Student: The target is a GST N-terminal domain-containing protein, and the binder is a 63-residue minibinder.

The target sequence is: MTVHADDLALYHHELCGFCMRVRSVMERLGLTMEMRDIRREPGHRQALIEDGGRGMVPCLLITSPDGTQTWLYESSDIIAYLVERFGTAGEAARG

The starting binder is: HNLSRKERRFYNMMVRMVRELRRLIPGLSDEFIRMSIRYMAEQAGFSDREIDKLIRVIMEELN

The two are predicted to dock like this:
């Protein structure tokens, strides 16, 4: 069963190995979200710099119900967040 | 190999990353791995000569 998270967007690049790691975890969790490709859409890289504070990928944008935005950098932190929120016991044991 | 401190940190990071990726995606090609390392080395500001060296030594360690 696939879950779509309307409150999440992932900034990524197809050649970024850390981005690939995050996307592989998303696949295992059956999780989809808005994908923001910084190679194809120059405005996405600009948003990372101006709004997120760093022009680095991967970055997970989390939007709260009140519109508050959290810019979560670092693939390991992103993966921990995703596993915590969407994961099963099997995913947690895998690490 | 004569790696600077910056090169050594990058090398260690890439070896760990690729080992993780290979576990997660068993059919991951060496061609993609080399392209990914090049992309990330470019983002880290390495010169073309440094990148060629880093790819070579990283792939030697991984294979």
């Amino acid at each position: 069963m696939t879950v779509h998270a309307d409150d999440l967007a992932l900034y990524h690049h197809e050649l970024c190995g850390f981005c690939m790691r995050v996307r592989s975890v998303m696949e295992r969790l059956g999780l989809t979200m808005e994908m923001r490709d910084i190679r194809r859409e120059p405005g996405h890289r600009q948003a990372l710099i101006e709004d997120g504070g760093r022009g680095m990928v991967p970055c997970l944008l989390i939007t709260s119900p009140d519109g508050t935005q959290t810019w979560l950098y670092e693939s390991s932190d992103i993966i921990a967040y995703l596993v915590e929120r969407f994961g099963t016991a099997g995913e947690a044991a895998r690490g | 190999h004569n790696l600077s401190r910056k090169e050594r940190r990058f090398y260690n990071m890439m070896v760990r990353m690729v080992r993780e990726l290979r576990r997660l995606i068993p059919g991951l090609s060496d061609e993609f791995i080399r392209m990914s390392i090049r992309y990330m080395a470019e983002q880290a500001g390495f010169s073309d000569r440094e990148i060629d060296k880093l790819i070579r030594v990283i792939m030697e360690e991984l294979n």

What does the site look like?

Tutor: It runs from a target loop carrying His13, Glu14, Leu15 and Cys16 into a helix carrying Gly17, Phe18, Met20, Arg21 and Ser24. The binder lays its first two helices across it. All structures and outcomes here come from computation, not measurement. Each variant is compared with the parent, the best design so far.

Student: What happens with Met17→Phe and Glu20→Gln in the binder's first helix? Met17 rests on target Gly17 and Phe18, and Glu20 forms a salt bridge with target Arg21.

Tutor: The modelled interaction gets far weaker, and the binder has no reliable placement. A rigid ring may fit poorly against the target helix, and glutamine lacks the charge for a salt bridge. Either could be responsible.

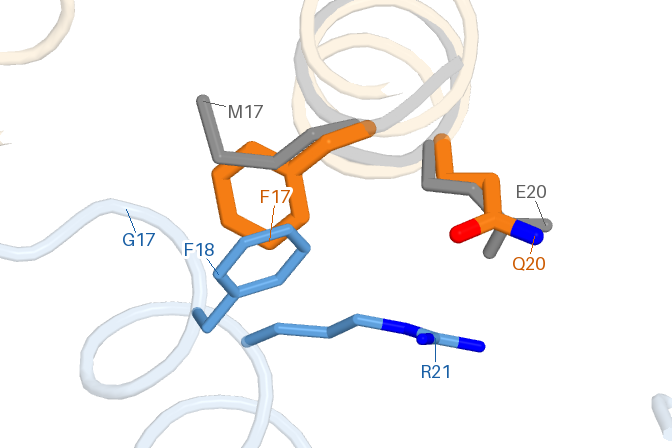
Met17→Phe and Glu20→Gln laid onto the parent's pose, with old side chains gray, new ones orange, and target Gly17, Phe18 and Arg21 blue. The close-ups each come from a single predicted structure, whose polar contacts are dashed; the text goes by what most predictions agree on, which may be fewer bonds.

Student: How about Ser29→Thr with Phe32→Arg? Ser29, in a loop, has no steady target contact, while Phe32, in the second helix, lies against target Leu15 and Met20.

Tutor: This pair is expected to enhance affinity greatly, and the variant becomes the parent. Arg32 only grazes target Glu14, Leu15 and Met20, and binder Ile25 leaves target Met20, so the contacts hardly explain the gain. A positive charge near Glu14 may help, but the mutations' effects are not separated.

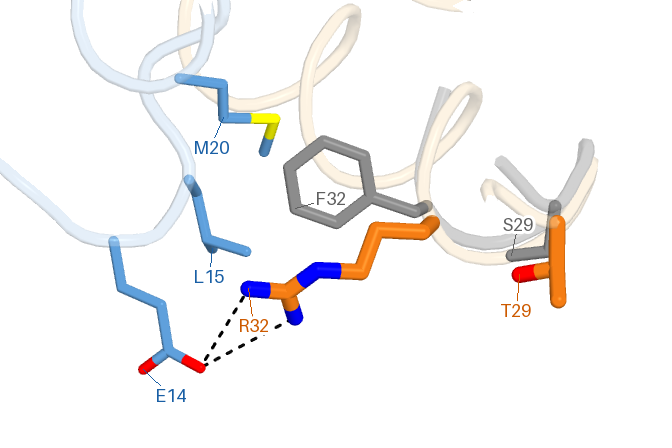
Phe32→Arg and Ser29→Thr, with target Glu14, Leu15 and Met20.

Student: Suppose that lightly engaged arginine changes, Arg32→Val, along with Tyr39→Phe. Tyr39, also in the second helix, covers target His13, Leu15 and Cys16.

Tutor: The calculation disfavors it. Phe39 keeps those partners, while Val32 just brushes target Met20. Losing the long cationic side chain may be the cost, though the tyrosine hydroxyl could matter too.

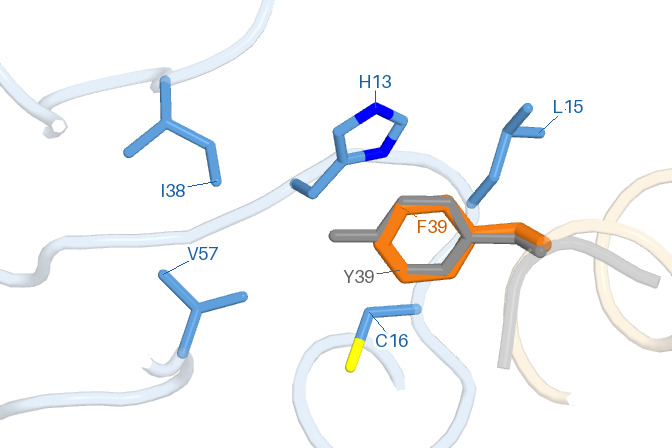
Tyr39→Phe, with target His13, Leu15, Cys16, Ile38 and Val57.

Student: And Arg32→Lys alone, at that same spot beside target Glu14, Leu15 and Met20?

Tutor: Predicted affinity is essentially unchanged, so the parent keeps arginine. Lys32 makes a salt bridge with Glu14 and settles against Leu15 and Met20. Either long, positive side chain seems to suit this position.

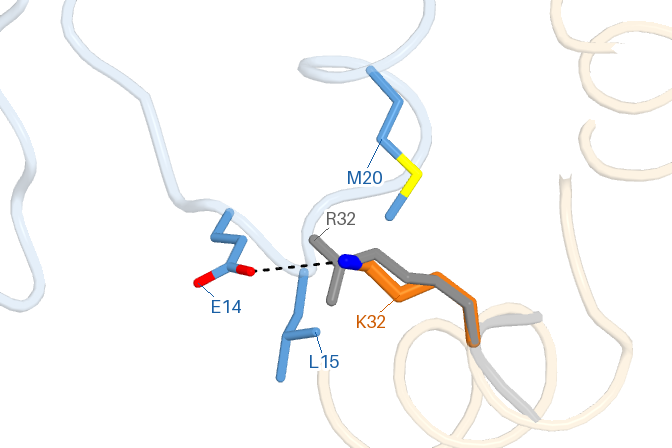
Arg32→Lys, with target Glu14, Leu15 and Met20.

Student: What about Arg32→Met together with Leu24→Lys? Leu24, ending the first helix, touches target Ser24 and makes a backbone hydrogen bond to target Arg28.

Tutor: That is expected to reduce affinity sharply, and no dependable pose emerges. Lys24 may be repelled by nearby target arginines, while methionine removes the charge beside target Glu14.

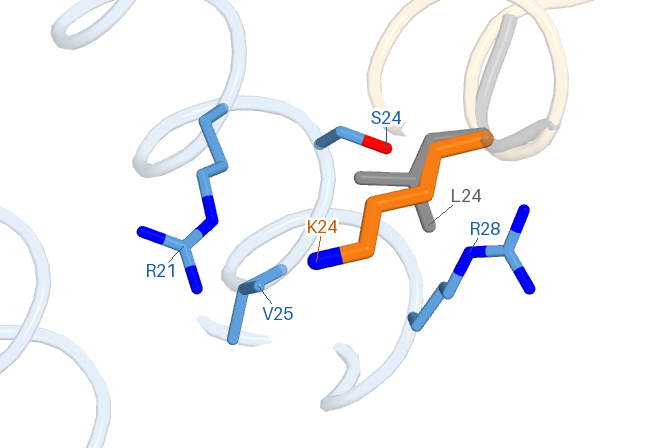
Leu24→Lys laid onto the parent's pose, with target Arg21, Ser24, Val25 and Arg28.

Student: Take Met17→Arg and Leu21→Val in the first helix. Met17 sits on target Gly17 and Phe18, and Leu21 on target Gly17, Met20 and Arg21.

Tutor: The variant is heavily disfavored by the calculation, which cannot place it with confidence. Arginine probably brings charge into a largely nonpolar contact, and valine may be too short to fill leucine's space.

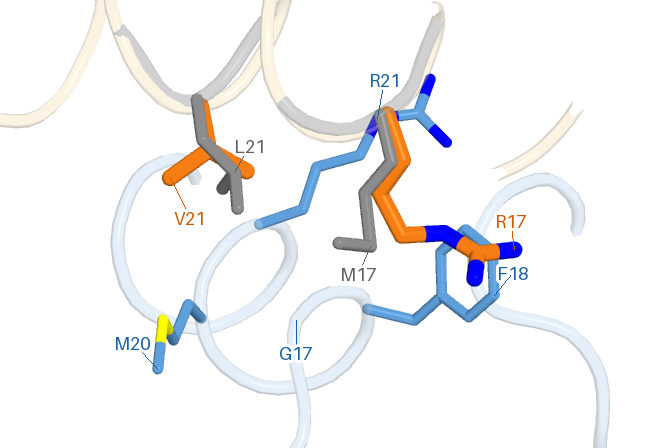
Leu21→Val and Met17→Arg laid onto the parent's pose, with target Gly17, Phe18, Met20 and Arg21.

Student: What does Glu20→Trp do by itself? The glutamate both lies along target Arg21 and pairs with its charge.

Tutor: The modelled interaction becomes much weaker, with no trustworthy pose. This single mutation suggests that the salt bridge matters, although tryptophan's bulk could also hurt.

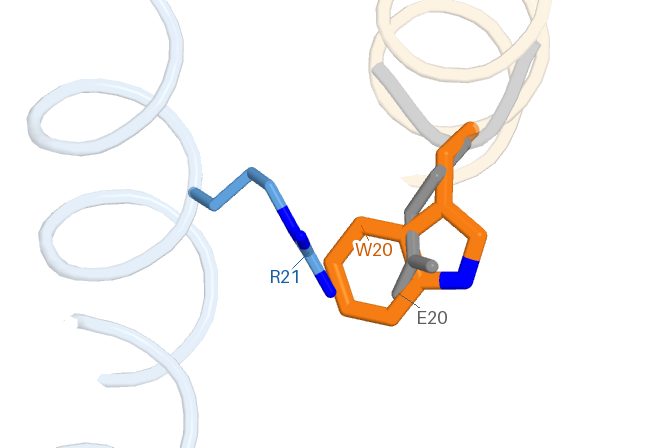
Glu20→Trp, with target Arg21.

Student: Binder Val18, in the first helix, has no consistent target contact. How does Val18→Phe fare?

Tutor: It is favored by the calculation and carried forward. The new ring just reaches target Met20, and binder Met40 gains contact with target Gly17. With so little direct contact, the ring may instead help the binder's helices sit together.

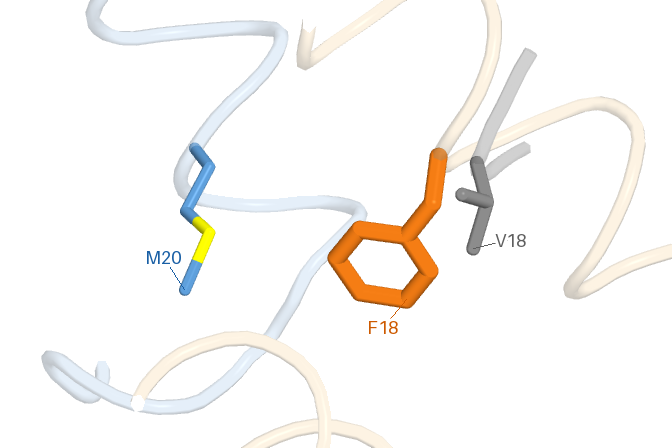
Val18→Phe, with target Met20.

Student: Consider Ser36→Met and Glu61→Ala. Ser36, in the second helix, hydrogen-bonds to the backbone of target Leu15, while Glu61, in the third, has no steady partner on the target.

Tutor: Together they are expected to reduce affinity. Met36 presses against target Leu15 and Met20, but the hydrogen bond is gone. Binder Ile25 and Met40 gain packing contacts while binder Glu20 and Leu21 lose some. A small hydrogen-bonding residue likely fits better here, though an effect of Ala61 cannot be excluded.

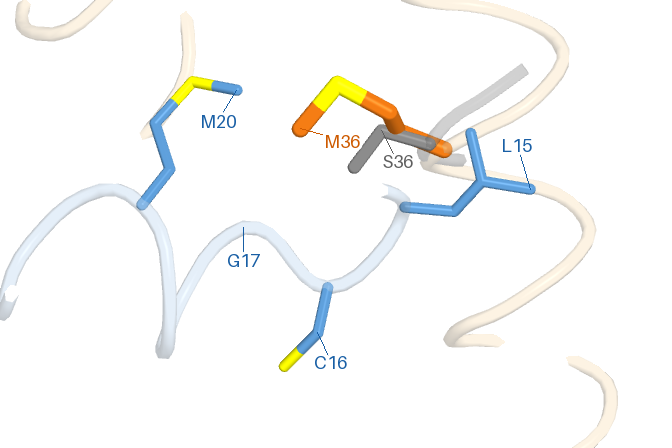
Ser36→Met, with target Leu15, Cys16, Gly17 and Met20.

Student: What of Met17→Leu with Leu24→Ala? Met17 contacts target Gly17 and Phe18, and Leu24 contacts target Ser24.

Tutor: The modelled interaction gets stronger, and both mutations join the parent. Leu17 keeps methionine's partners and adds target Arg21, binder Met14 picks up contact with target Phe18, and Ala24 only skims Ser24. The less flexible leucine may seat the helix better, but the smaller residue at 24 could contribute as well.

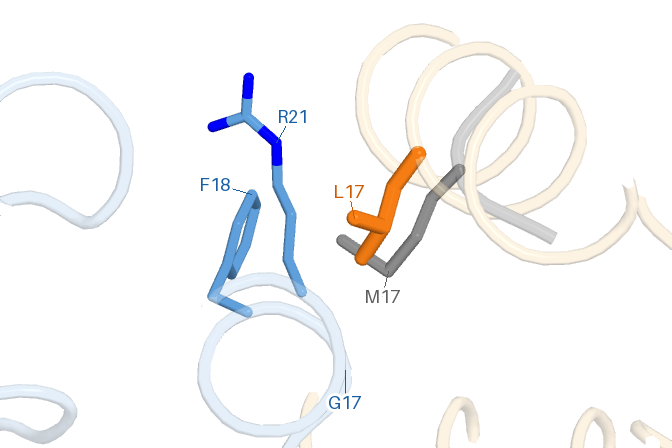
Met17→Leu, with target Gly17, Phe18 and Arg21.

Student: Now that leucine changes, Leu17→Asp, alongside Arg32→Lys. In this parent, Arg32 has a salt bridge and a backbone hydrogen bond with target Glu14, and leans on target Met20.

Tutor: A large reduction in affinity is expected. Asp17 keeps just a faint contact with target Phe18, and binder Met14 and Glu20 lose packing. Lys32 lies on target Leu15 and Met20 without the Glu14 bonds. Since lysine is tolerated in an earlier parent, a charged aspartate on the nonpolar patch is the likelier cause.

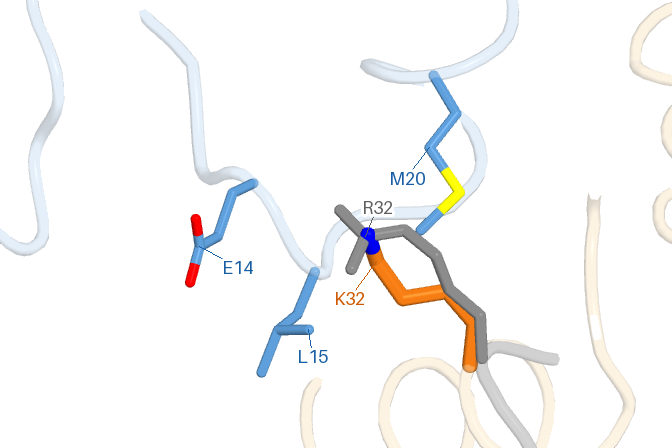
Arg32→Lys, with target Glu14, Leu15 and Met20.

Student: How do Phe18→Gln and Leu21→Phe compare? Binder Phe18 now grazes target Gly17, and Leu21 nestles against target Gly17, Met20 and Arg21.

Tutor: The calculation strongly disfavors them and finds no convincing pose. A ring at 21 may be too bulky so near the target helix, and glutamine gives up whatever support the ring at 18 provides.

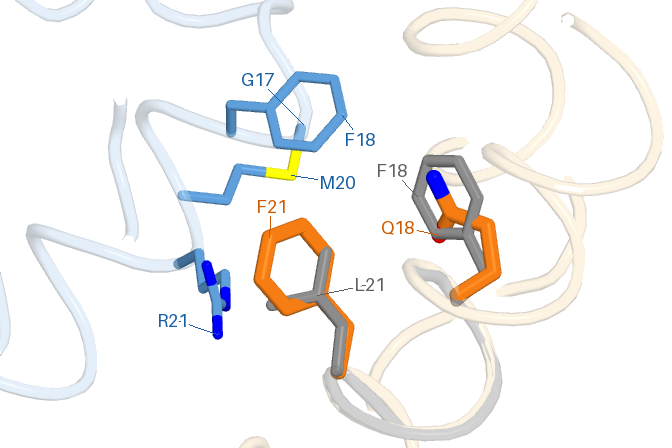
Leu21→Phe and Phe18→Gln laid onto the parent's pose, with target Gly17, Phe18, Met20 and Arg21.

Student: And Leu17→Met with Ser36→Met? Leu17 touches target Gly17, Phe18 and Arg21, and Ser36 here hydrogen-bonds to the backbone of target Leu15 and Gly17.

Tutor: The modelled interaction is far weaker. Met17 retains leucine's partners, while Met36 trades the hydrogen bonds for contact with target Leu15 and Met20. Binder Met14 loses target Phe18, binder Leu21 loses target Gly17, and binder Ile25 moves from target Ser24 to Met20. Both variants with Met36 lose ground, which suggests that its bulk disturbs the fit, though Met17 may add to the cost.

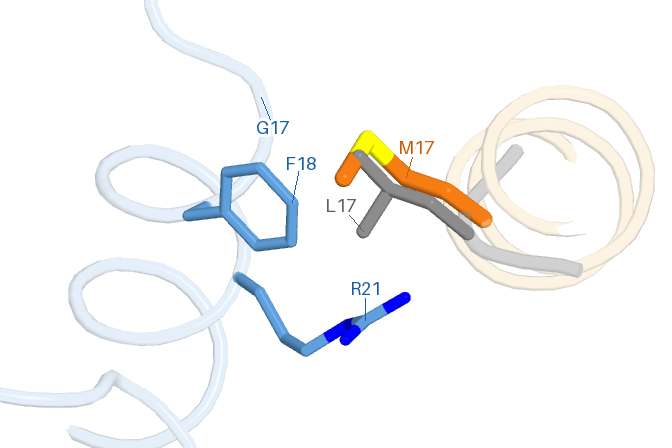
Leu17→Met, with target Gly17, Phe18 and Arg21.

Student: What about Tyr39→Asn alone, where the ring spans target His13, Leu15 and Cys16?

Tutor: It is expected to reduce affinity. Asn39 reaches only Leu15, so it is probably too small to cover the loop. Binder Arg32 also ends up near the like charge of target Arg23, which may be unfavorable.

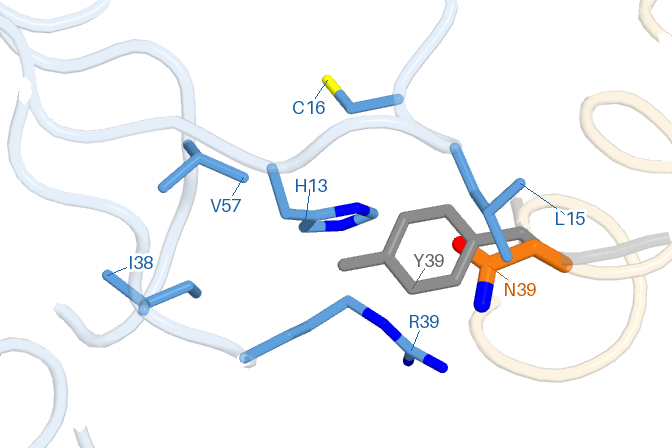
Tyr39→Asn, with target His13, Leu15, Cys16, Ile38, Arg39 and Val57.

Student: Take Phe18→Met with Glu20→Arg. The binder's ring lightly touches target Gly17, and the glutamate bridges to target Arg21.

Tutor: This variant is strongly disfavored by the calculation, and its placement is uncertain. Arginine facing arginine would swap attraction for repulsion, consistent with the other losses when Glu20 is replaced. The part played by Met18 is unresolved.

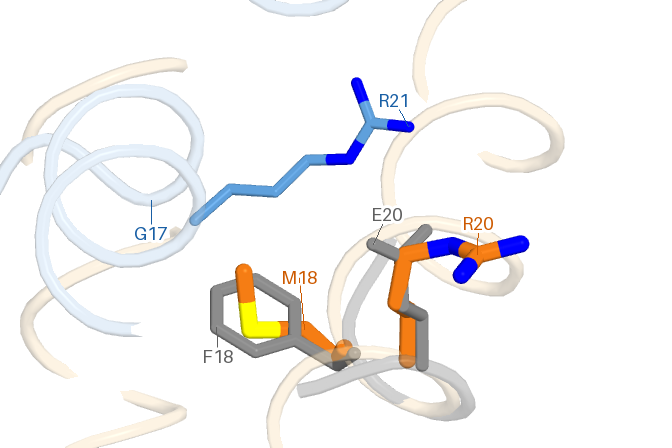
Glu20→Arg and Phe18→Met laid onto the parent's pose, with target Gly17 and Arg21.

Student: How about Ala24→Tyr and Tyr39→Arg? Ala24 scarcely meets target Ser24, and Tyr39 lies over target His13, Leu15 and Cys16.

Tutor: The modelled interaction weakens greatly, leaving no reliable pose to inspect. Tyrosine may crowd position 24, and arginine may be a poor substitute for an aromatic ring on the target loop.

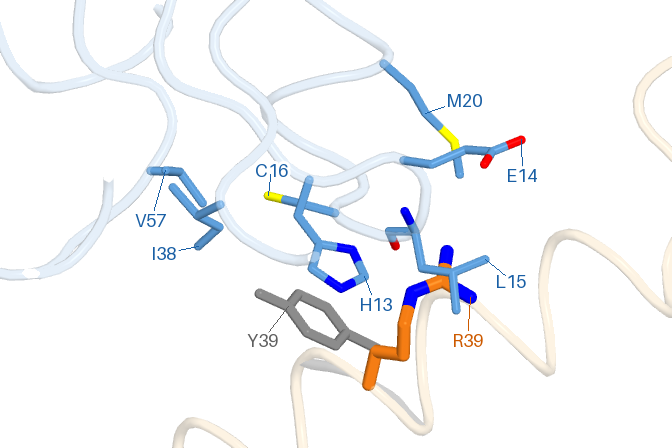
Tyr39→Arg laid onto the parent's pose, with target residues including His13, Glu14, Leu15 and Cys16.

Student: What does Leu21→Glu do, given the leucine's contacts with target Gly17, Met20 and Arg21?

Tutor: Affinity is expected to fall steeply. The pose shifts, Glu21 has no steady target contact, and binder Leu17, Glu20 and Ile25 all lose packing. Despite the nearby target Arg21, burying a charge here seems too costly.

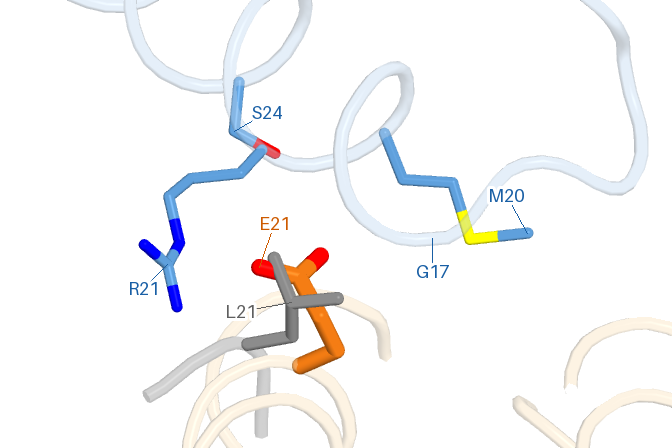
Leu21→Glu, with target Gly17, Met20, Arg21 and Ser24.

Student: Which design ranks highest overall?

Tutor: The one carrying Met17→Leu, Val18→Phe, Leu24→Ala, Ser29→Thr and Phe32→Arg. Its modelled interaction is far stronger than the starting binder's, and its interface is confidently predicted.

Its sequence is: HNLSRKERRFYNMMVRLFRELRRAIPGLTDERIRMSIRYMAEQAGFSDREIDKLIRVIMEELN

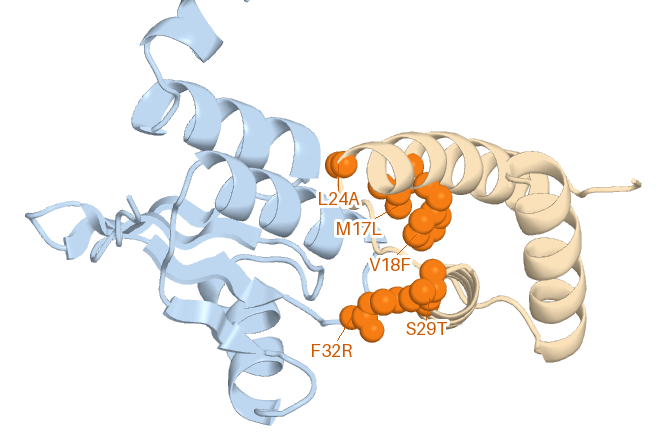
The whole final complex, with the target pale blue, the binder pale orange, and side chains that differ from the start as orange spheres.

Student: So what does this target want from a binder?

Tutor: In the first helix, the predictions favor medium-sized nonpolar side chains, Leu17 and Leu21, over target Gly17, where the lack of a side chain allows a close approach. Binder Met13 and Met14, with Met40 from the second helix, surround target Phe18, and an acidic Glu20 pairs with target Arg21. Phenylalanine is favored over valine at binder position 18 despite little direct contact.

In the second helix, they favor a long positive residue at 32 near target Glu14, a small Ser36 that bonds to the target backbone, and an aromatic ring at 39 over the target loop, with binder Met35 also against target Leu15.

The calculation disfavors variants with charge at binder position 17 or 21, no acid at 20, bulk at 36 or a small polar residue at 39. Lysine or tyrosine at 24 also deserves caution. The evidence is clearest for positions 18, 20, 21 and 39, where single mutations change the predicted outcome.